# Designing an antibody Fv against a MazG domain

The target is a MazG nucleotide pyrophosphohydrolase domain protein from Sphingomonas.

Target sequence: MNRKEHLMITAAEEAMEVGHRISKALRFGLTEVQPGQPLTNAERIIDEFHDLFVMMEMLREEGHLPYTSFVPGIEKTDAKREKVNRLMDTISRREGTLDD

Starting Fv, numbered sequentially along each chain: VH: QVQLVESGGGVVRPGRSLRLSCAASGFTFSDNNMNWVRQAPGKGLEWVAYIGVNPKFPYYRDSVKGRFTISRDDSKNTLYLQMNSLRTEDTAVYYCARLNVYYSPPSYLPIGMDVWGLGTTVTVSS VL: DIVMTQSPLSLSVTPGEPASISCRSSQSLLLFFGYNYLDWYLQKPGHSPQLLIYLASRRASGVPDRFSGSGSGTEYTLKISRVEAEDVGVYYCMQRLNVPFTFGQGTKLEIK

Modelled complex:
Amino acid sequence: MNRKEHLMITAAEEAMEVGHRISKALRFGLTEVQPGQPLTNAERIIDEFHDLFVMMEMLREEGHLPYTSFVPGIEKTDAKREKVNRLMDTISRREGTLDD
Amino acid sequence: QVQLVESGGGVVRPGRSLRLSCAASGFTFSDNNMNWVRQAPGKGLEWVAYIGVNPKFPYYRDSVKGRFTISRDDSKNTLYLQMNSLRTEDTAVYYCARLNVYYSPPSYLPIGMDVWGLGTTVTVSS
Amino acid sequence: DIVMTQSPLSLSVTPGEPASISCRSSQSLLLFFGYNYLDWYLQKPGHSPQLLIYLASRRASGVPDRFSGSGSGTEYTLKISRVEAEDVGVYYCMQRLNVPFTFGQGTKLEIK
Repeated sequence: MNRKEHLMITAAEEAMEVGHRISKALRFGLTEVQPGQPLTNAERIIDEFHDLFVMMEMLREEGHLPYTSFVPGIEKTDAKREKVNRLMDTISRREGTLDD
Repeated sequence: QVQLVESGGGVVRPGRSLRLSCAASGFTFSDNNMNWVRQAPGKGLEWVAYIGVNPKFPYYRDSVKGRFTISRDDSKNTLYLQMNSLRTEDTAVYYCARLNVYYSPPSYLPIGMDVWGLGTTVTVSS
Repeated sequence: DIVMTQSPLSLSVTPGEPASISCRSSQSLLLFFGYNYLDWYLQKPGHSPQLLIYLASRRASGVPDRFSGSGSGTEYTLKISRVEAEDVGVYYCMQRLNVPFTFGQGTKLEIK
């Protein structure tokens, strides 16, 4: 495995750790602190996000990603927020599982 | 020992084309992002184009976009700038420069443009 | 495009005295955290540019410790603690946060 592939796998692992910590928070609570650990699950989610961002920076710096801004425009972020909200509304109507 | 050498400059009339080359030696060219930077007579530095280690990631300043093409041939350790539809305002000394990241454990240093060539002169005049 | 503004544009210094050059960017050169993507270059008369300072404050290899960089966000400073004759030339700041990469106008340093 060459350096590029190692960096890409490390980035993927950091992304999986974000998901892992979200899963822990759903099962055990955002404020839960696991034995022998100093941080809550909520704090760990943020730490893993920071680690992922550093891996994204390294990938761009070494030329493996396009040299574009990591800061998306407000139009793009508004569209994502709207899409997520529509999905949640659609699921609520179909499933009857969410409180209105 | 680390060296970049530009060639291909010359005097041409507006509307003509030139191809600049930048020969690299003393480092692993294929591991480095590359830039062209120009300097008009008596003026400051102006970035022209970037190409990543993946050559599908080129970027250009707006004034040359569509006219200039940056490319690289890693088997020849050479960076290129194809300049079409040249204009008098393209008159400059053209430098190639590597955009370097140094990594030797435990160090990681995104250094920037640490090696520059000597430049090649392009003159576009009637 | 990120506009880089240098001041002063010209500086005349007695040998052995300090010099200070400012660079201001039209937007922050710091992402969420970590690096300020601001470099300093020196172009000596008749020569190609050479890197002095990268990421606002880090000296490039072989650069004397009389050169230092500081600043964050939109304001950056290059300092020379004791100017020497070989420091003559034009100093440029450059941002590499985003393409297009952009340079300041340059600051010409001369010896009195």

All structures and binding outcomes here are computed predictions, not laboratory measurements.

## Round 1: heavy-chain P58K + light-chain L30Q + Y35N

What happens when peripheral CDR-H2 and CDR-L1 residues become more polar? The variant comes out behind the start in the prediction. Only light-chain Y35 had even grazed the target, at E61, and the variant cannot be placed reliably, so contacts explain little.

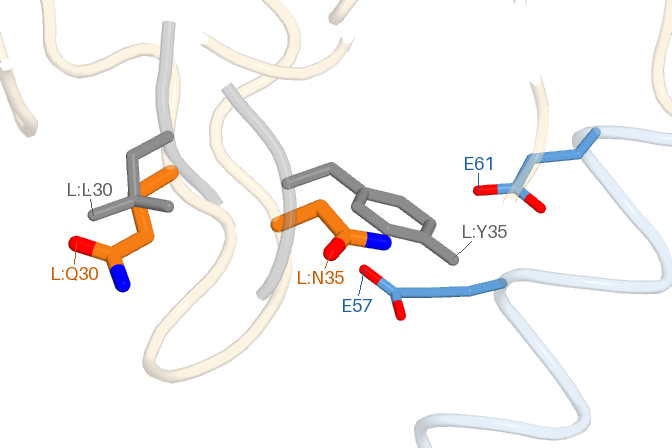
Light-chain Y35N and L30Q with target E57 and E61 (old side chains gray, new ones orange, target residues blue). In every panel, a dashed line is a polar contact in that particular model; the text follows the consensus of the predictions, so the two can differ.

## Round 2: heavy-chain Y50N + Y59V + Y108N

Can smaller residues replace these tyrosines? Binding becomes far less likely, by the model, with no dependable pose. In CDR-H2, Y50 lay against target Y67, and Y59 against Y67 and T68. CDR-H3 Y108 touched target M58 and E62 and hydrogen-bonded to E61. Lost aromatic packing is a plausible cause.

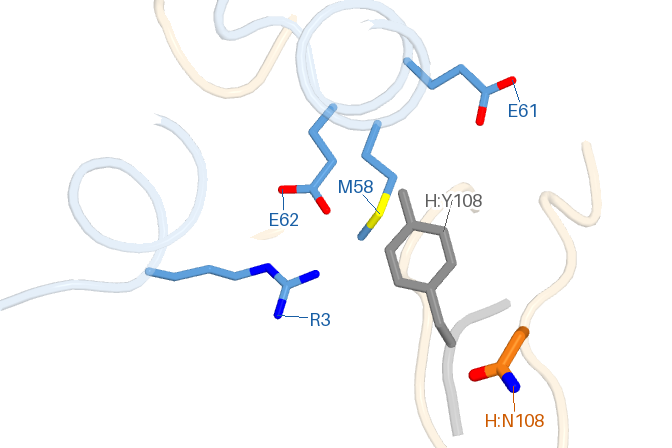
Heavy-chain Y108N with target R3, M58, E61 and E62.

## Round 3: heavy-chain N33Q + light-chain L97Y + N98T

What does reshaping CDR-H1 and CDR-L3 do? The prediction is about level, so the start remains the incumbent. Heavy-chain Q33 additionally reaches target E62 and G63, light-chain T98 adds a hydrogen bond to target S69, and light-chain Y97 keeps a backbone bond to target R60. Light-chain Y37 loses its bond to target E57, perhaps offsetting the gains.

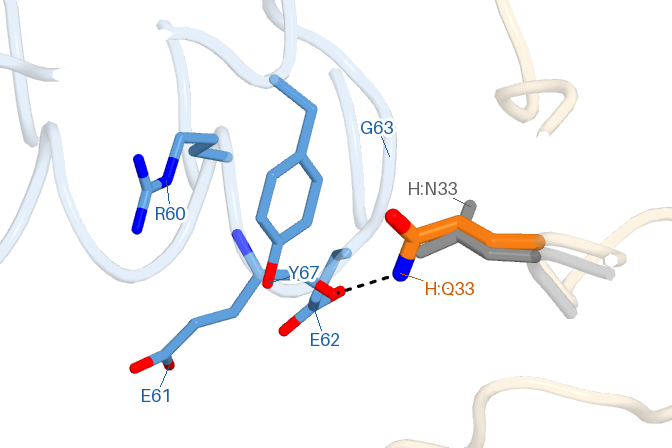
Heavy-chain N33Q with target E61, E62 and G63.

## Round 4: light-chain F33S

How does serine compare with phenylalanine in CDR-L1? It comes out ahead in the prediction, giving a new incumbent. The ring rested on target H50, F53 and V54, whereas serine hydrogen-bonds to target E57 through both side chain and backbone. A small donor appears to suit that carboxylate.

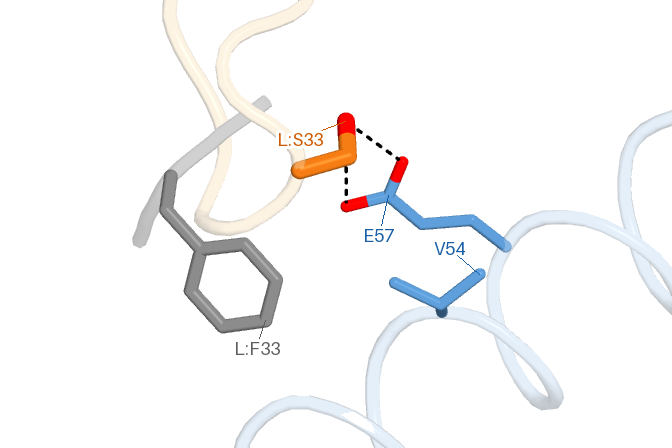
Light-chain F33S with target V54 and E57, the old binder overlaid on the new pose.

## Round 5: heavy-chain Y103E + light-chain F32S + R96S

What if bulky residues in CDR-H3, CDR-L1 and CDR-L3 shrink? The combination is computed to be strongly unfavorable and yields no trustworthy pose. Heavy-chain Y103 had contacted target R3 and E62, light-chain F32 target F49 and F53, and the light-chain R96 backbone target Y67. Removing the rings may strip away useful packing.

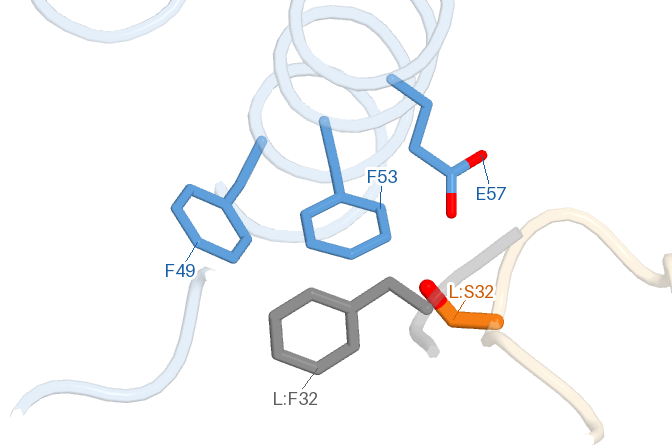
Light-chain F32S with target F49, F53 and E57.

## Round 6: light-chain R96I

Can isoleucine stand in for this CDR-L3 arginine? The variant is less likely to bind, by the model. The backbone bond to target Y67 survives, but heavy-chain Y59 leaves that tyrosine and light-chain Y37 loses its bond to target E57, suggesting an indirect cost.

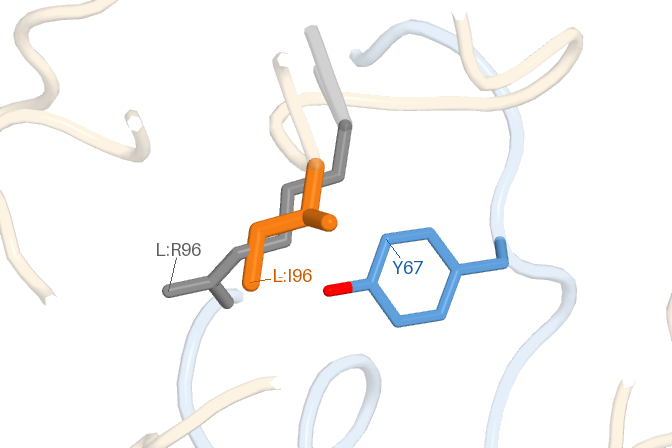
Light-chain R96I with target Y67.

## Round 7: heavy-chain N54D + light-chain N98D + V99I

What do added acids and a larger aliphatic residue bring? Together they are computed to be favorable and are carried forward. In CDR-H2, N54 only brushed target G63, while D54 forms a salt bridge with target K4 and backbone bonds to G63 and H64. In CDR-L3, D98 gains a bond to the target S69 backbone, and I99 stays against target Y67. Charge pairing may help, though no mutation is isolated.

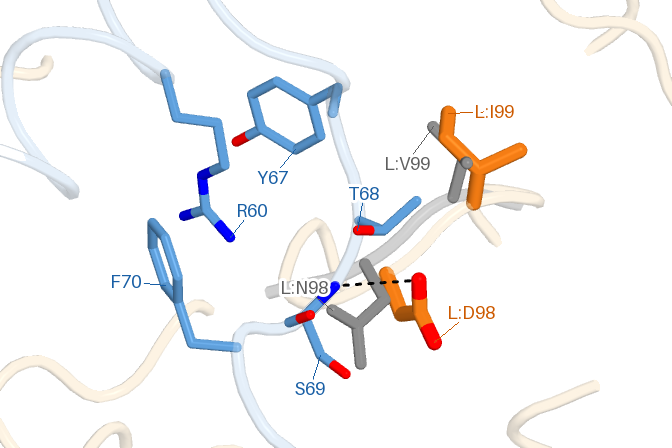
Light-chain N98D and V99I with target Y67, T68 and S69.

## Round 8: heavy-chain P110H + light-chain Y35N + D98N

How do a CDR-H3 histidine and light-chain asparagines fare? They fall far behind in the prediction. Heavy-chain H110 meets target E61 more fully than proline did, but light-chain N35 nearly loses touch with target E57, and light-chain N98 drops the bond to target S69. Those losses, or removing proline's rigidity, could be responsible.

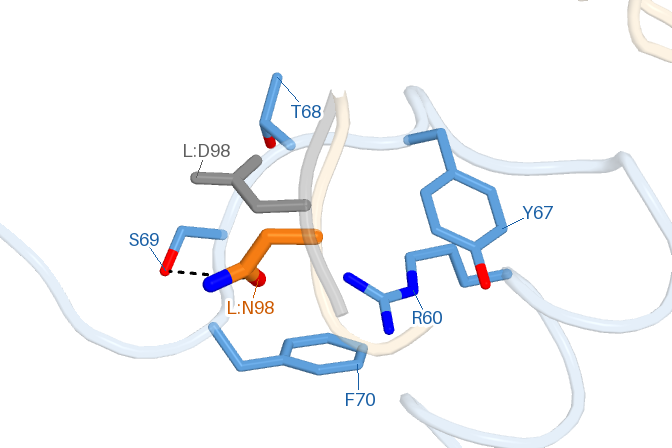
Light-chain D98N with target R60, T68 and S69.

## Round 9: light-chain S33F

What if phenylalanine returns to CDR-L1? The reversal is computed to be unfavorable. The ring adds contact with target H50 but forfeits serine's hydrogen bond to target E57, which again seems worth more than extra packing.

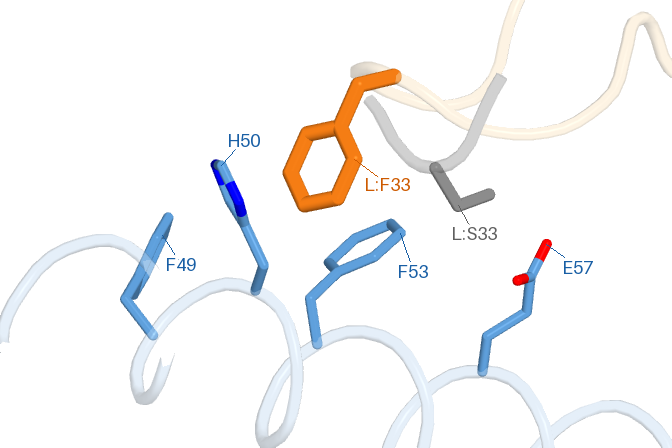
Light-chain S33F with target H50, F53 and E57.

## Round 10: light-chain S33F + Y35R + D98N

How do these reversals behave alongside a CDR-L1 arginine? The variant trails the incumbent in the prediction. Light-chain R35 turns packing against target E57 into a salt bridge, and light-chain N98 keeps the bond to target S69. Phenylalanine again removes serine's hydrogen bond, apparently without enough compensation.

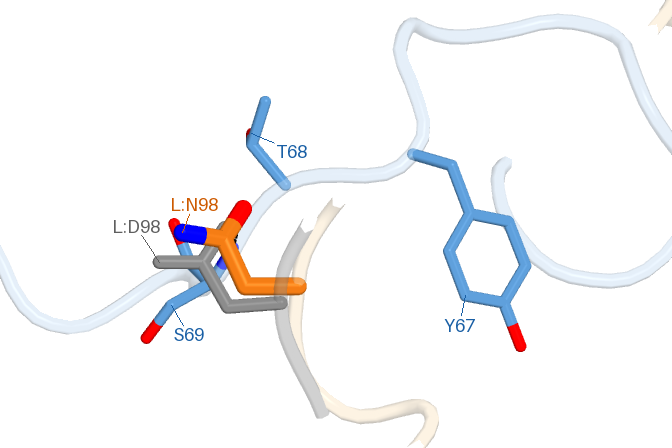
Light-chain D98N with target Y67, T68 and S69.

## Round 11: light-chain R96T

Does threonine suit this CDR-L3 position? By the model, it makes binding less likely. The incumbent's arginine forms a salt bridge with target E61, while threonine retains only the backbone bond to target Y67. Isoleucine also lagged before that bridge appeared, so arginine's length may matter alongside its charge.

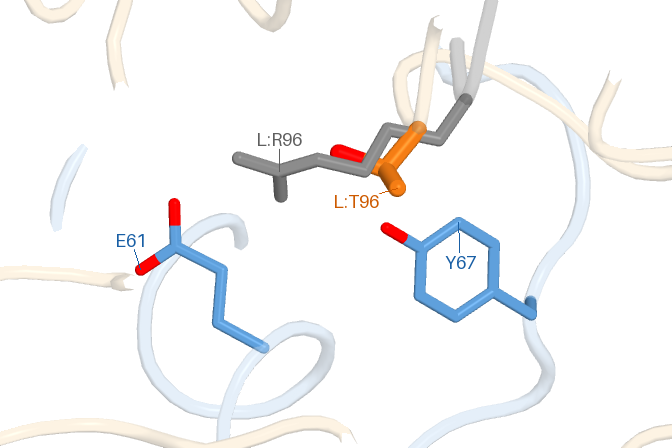
Light-chain R96T with target E61 and Y67.

## Round 12: heavy-chain F57Y

What does a hydroxyl on this CDR-H2 ring change? The prediction hardly moves, and the incumbent stays. Either ring lies against target L65 and P66, and the hydroxyl finds no new partner.

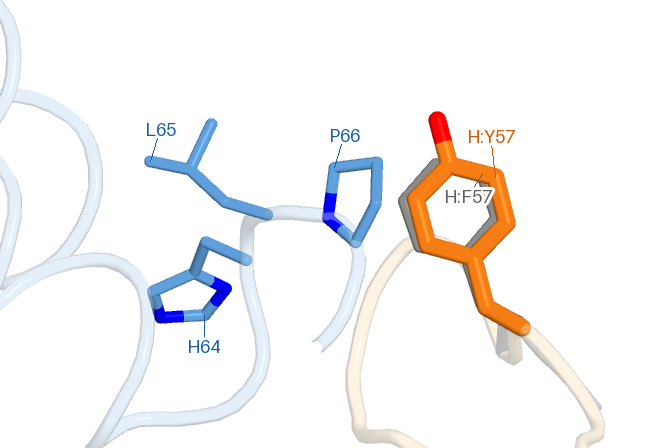
Heavy-chain F57Y with target H64, L65 and P66.

## Round 13: heavy-chain Y50R + F57R + light-chain D98F

Can CDR-H2 take arginines while CDR-L3 takes a ring? The variant is much less likely to bind, by the model, and its placement is uncertain. The heavy-chain rings had covered target L65, P66 and Y67, a largely nonpolar stretch that probably accommodates charge poorly. Phenylalanine also cannot reproduce aspartate's bond to target S69.

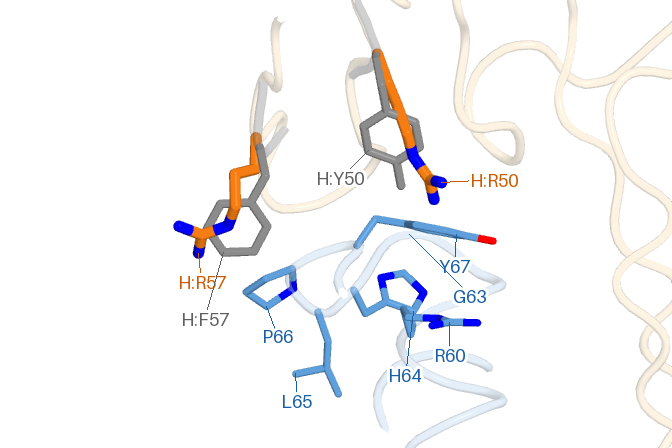
Heavy-chain Y50R and F57R, overlaid on the earlier pose, with target L65, P66 and Y67.

## Round 14: light-chain F32I

Must this CDR-L1 residue be aromatic? Isoleucine comes out roughly even in the prediction and is not adopted. It gives up target H50 but still touches F49 and F53, suggesting that hydrophobic bulk suffices.

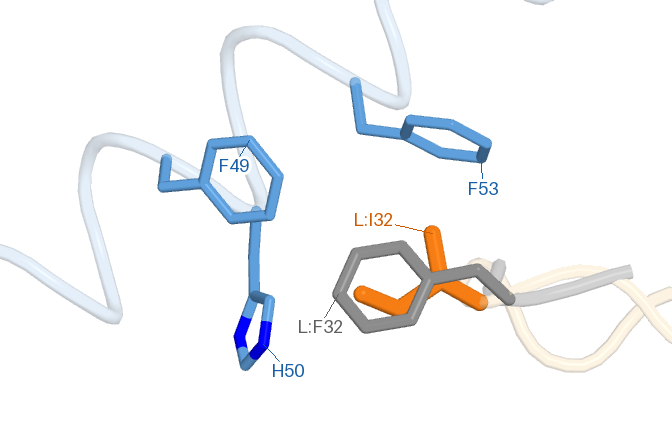
Light-chain F32I with target F49, H50 and F53.

## Round 15: heavy-chain N33Q + Y108I + P110A

What follows from a longer CDR-H1 amide and smaller CDR-H3 residues? The set is computed to be highly unfavorable. Heavy-chain Q33 again reaches target E62 and G63, and heavy-chain A110 settles against target E61. Heavy-chain I108 still touches target M58 but lacks tyrosine's hydrogen bond to E62, a possible but unisolated cause.

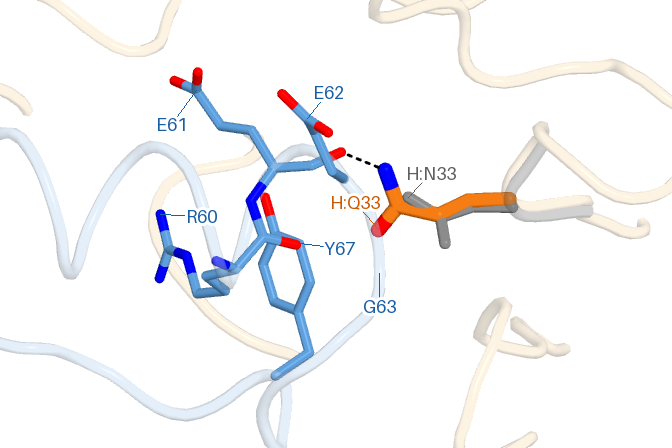
Heavy-chain N33Q with target E61, E62 and G63.

## Round 16: heavy-chain P106R + light-chain F32I + I99V

How does a CDR-H3 arginine combine with smaller light-chain hydrophobes? The variant comes out ahead in the prediction and becomes the incumbent. Light-chain I32 keeps target F49 and F53 while losing H50, and light-chain V99 keeps target Y67. Neither proline nor arginine at heavy-chain 106 steadily touches the target, so contacts leave the gain unexplained.

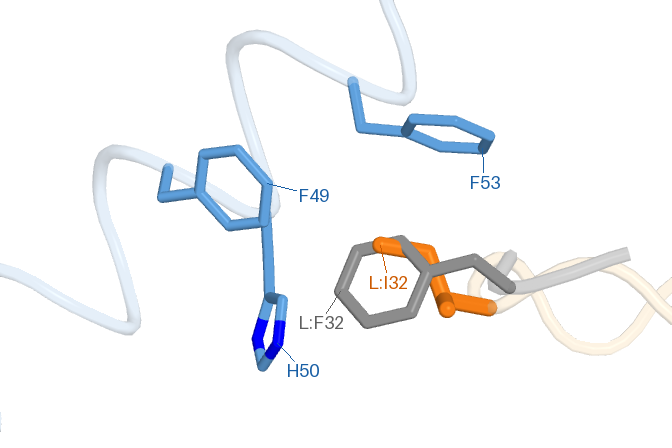
Light-chain F32I with target F49, H50 and F53.

## Round 17: heavy-chain K56N + light-chain I32L + S33N

What do these modest CDR-H2 and CDR-L1 swaps do? They land far behind in the prediction. Light-chain L32 preserves the packing, but light-chain N33 loses serine's bond to target E57. Heavy-chain 56 has no steady contact either way, yet nearby D54 loses packing with target K4 and its bond to H64. Either loop could contribute.

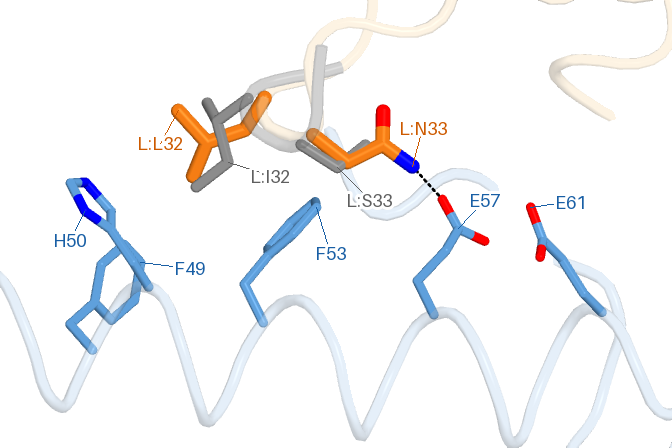
Light-chain I32L and S33N with target F49, F53 and E57.

## What the target wants from a binder

The best design comes from round 16 and is far more likely to bind than the start, by the model. It carries heavy-chain N54D + P106R and light-chain F32I + F33S + N98D.

Its sequence: VH: QVQLVESGGGVVRPGRSLRLSCAASGFTFSDNNMNWVRQAPGKGLEWVAYIGVDPKFPYYRDSVKGRFTISRDDSKNTLYLQMNSLRTEDTAVYYCARLNVYYSPRSYLPIGMDVWGLGTTVTVSS VL: DIVMTQSPLSLSVTPGEPASISCRSSQSLLLISGYNYLDWYLQKPGHSPQLLIYLASRRASGVPDRFSGSGSGTEYTLKISRVEAEDVGVYYCMQRLDVPFTFGQGTKLEIK

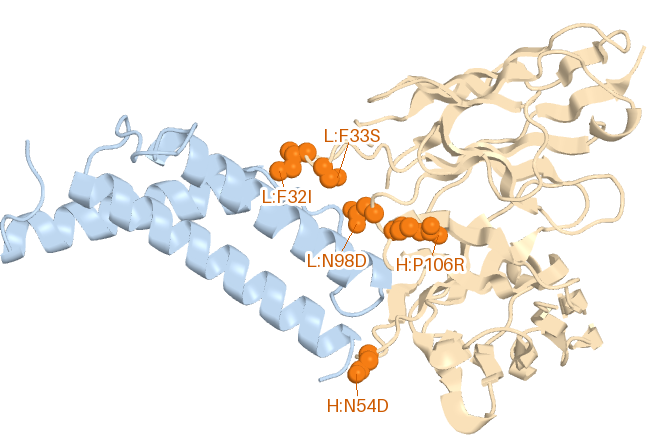
The final complex, with the target pale blue, the binder pale orange and side chains differing from the start as orange spheres.

Along the target's helix, the predictions favor a hydrophobe at light-chain 32 against target F49 and F53, serine at light-chain 33 for target E57, and arginine at light-chain 96 near target E61. At the target's loop, they accept phenylalanine or tyrosine at heavy-chain 57 against target L65 and P66.

With less certainty, because the mutations came in groups, they favor heavy-chain Y50 and Y59 around target Y67, heavy-chain Y108 at target M58 and E62, and light-chain Y35 beside target E57. The same caution applies to aspartates at heavy-chain 54, facing target K4, and light-chain 98, beside target S69.

The predictions argue against phenylalanine at light-chain 33, shorter neutral residues at light-chain 96, and replacing several interface rings with small or charged side chains.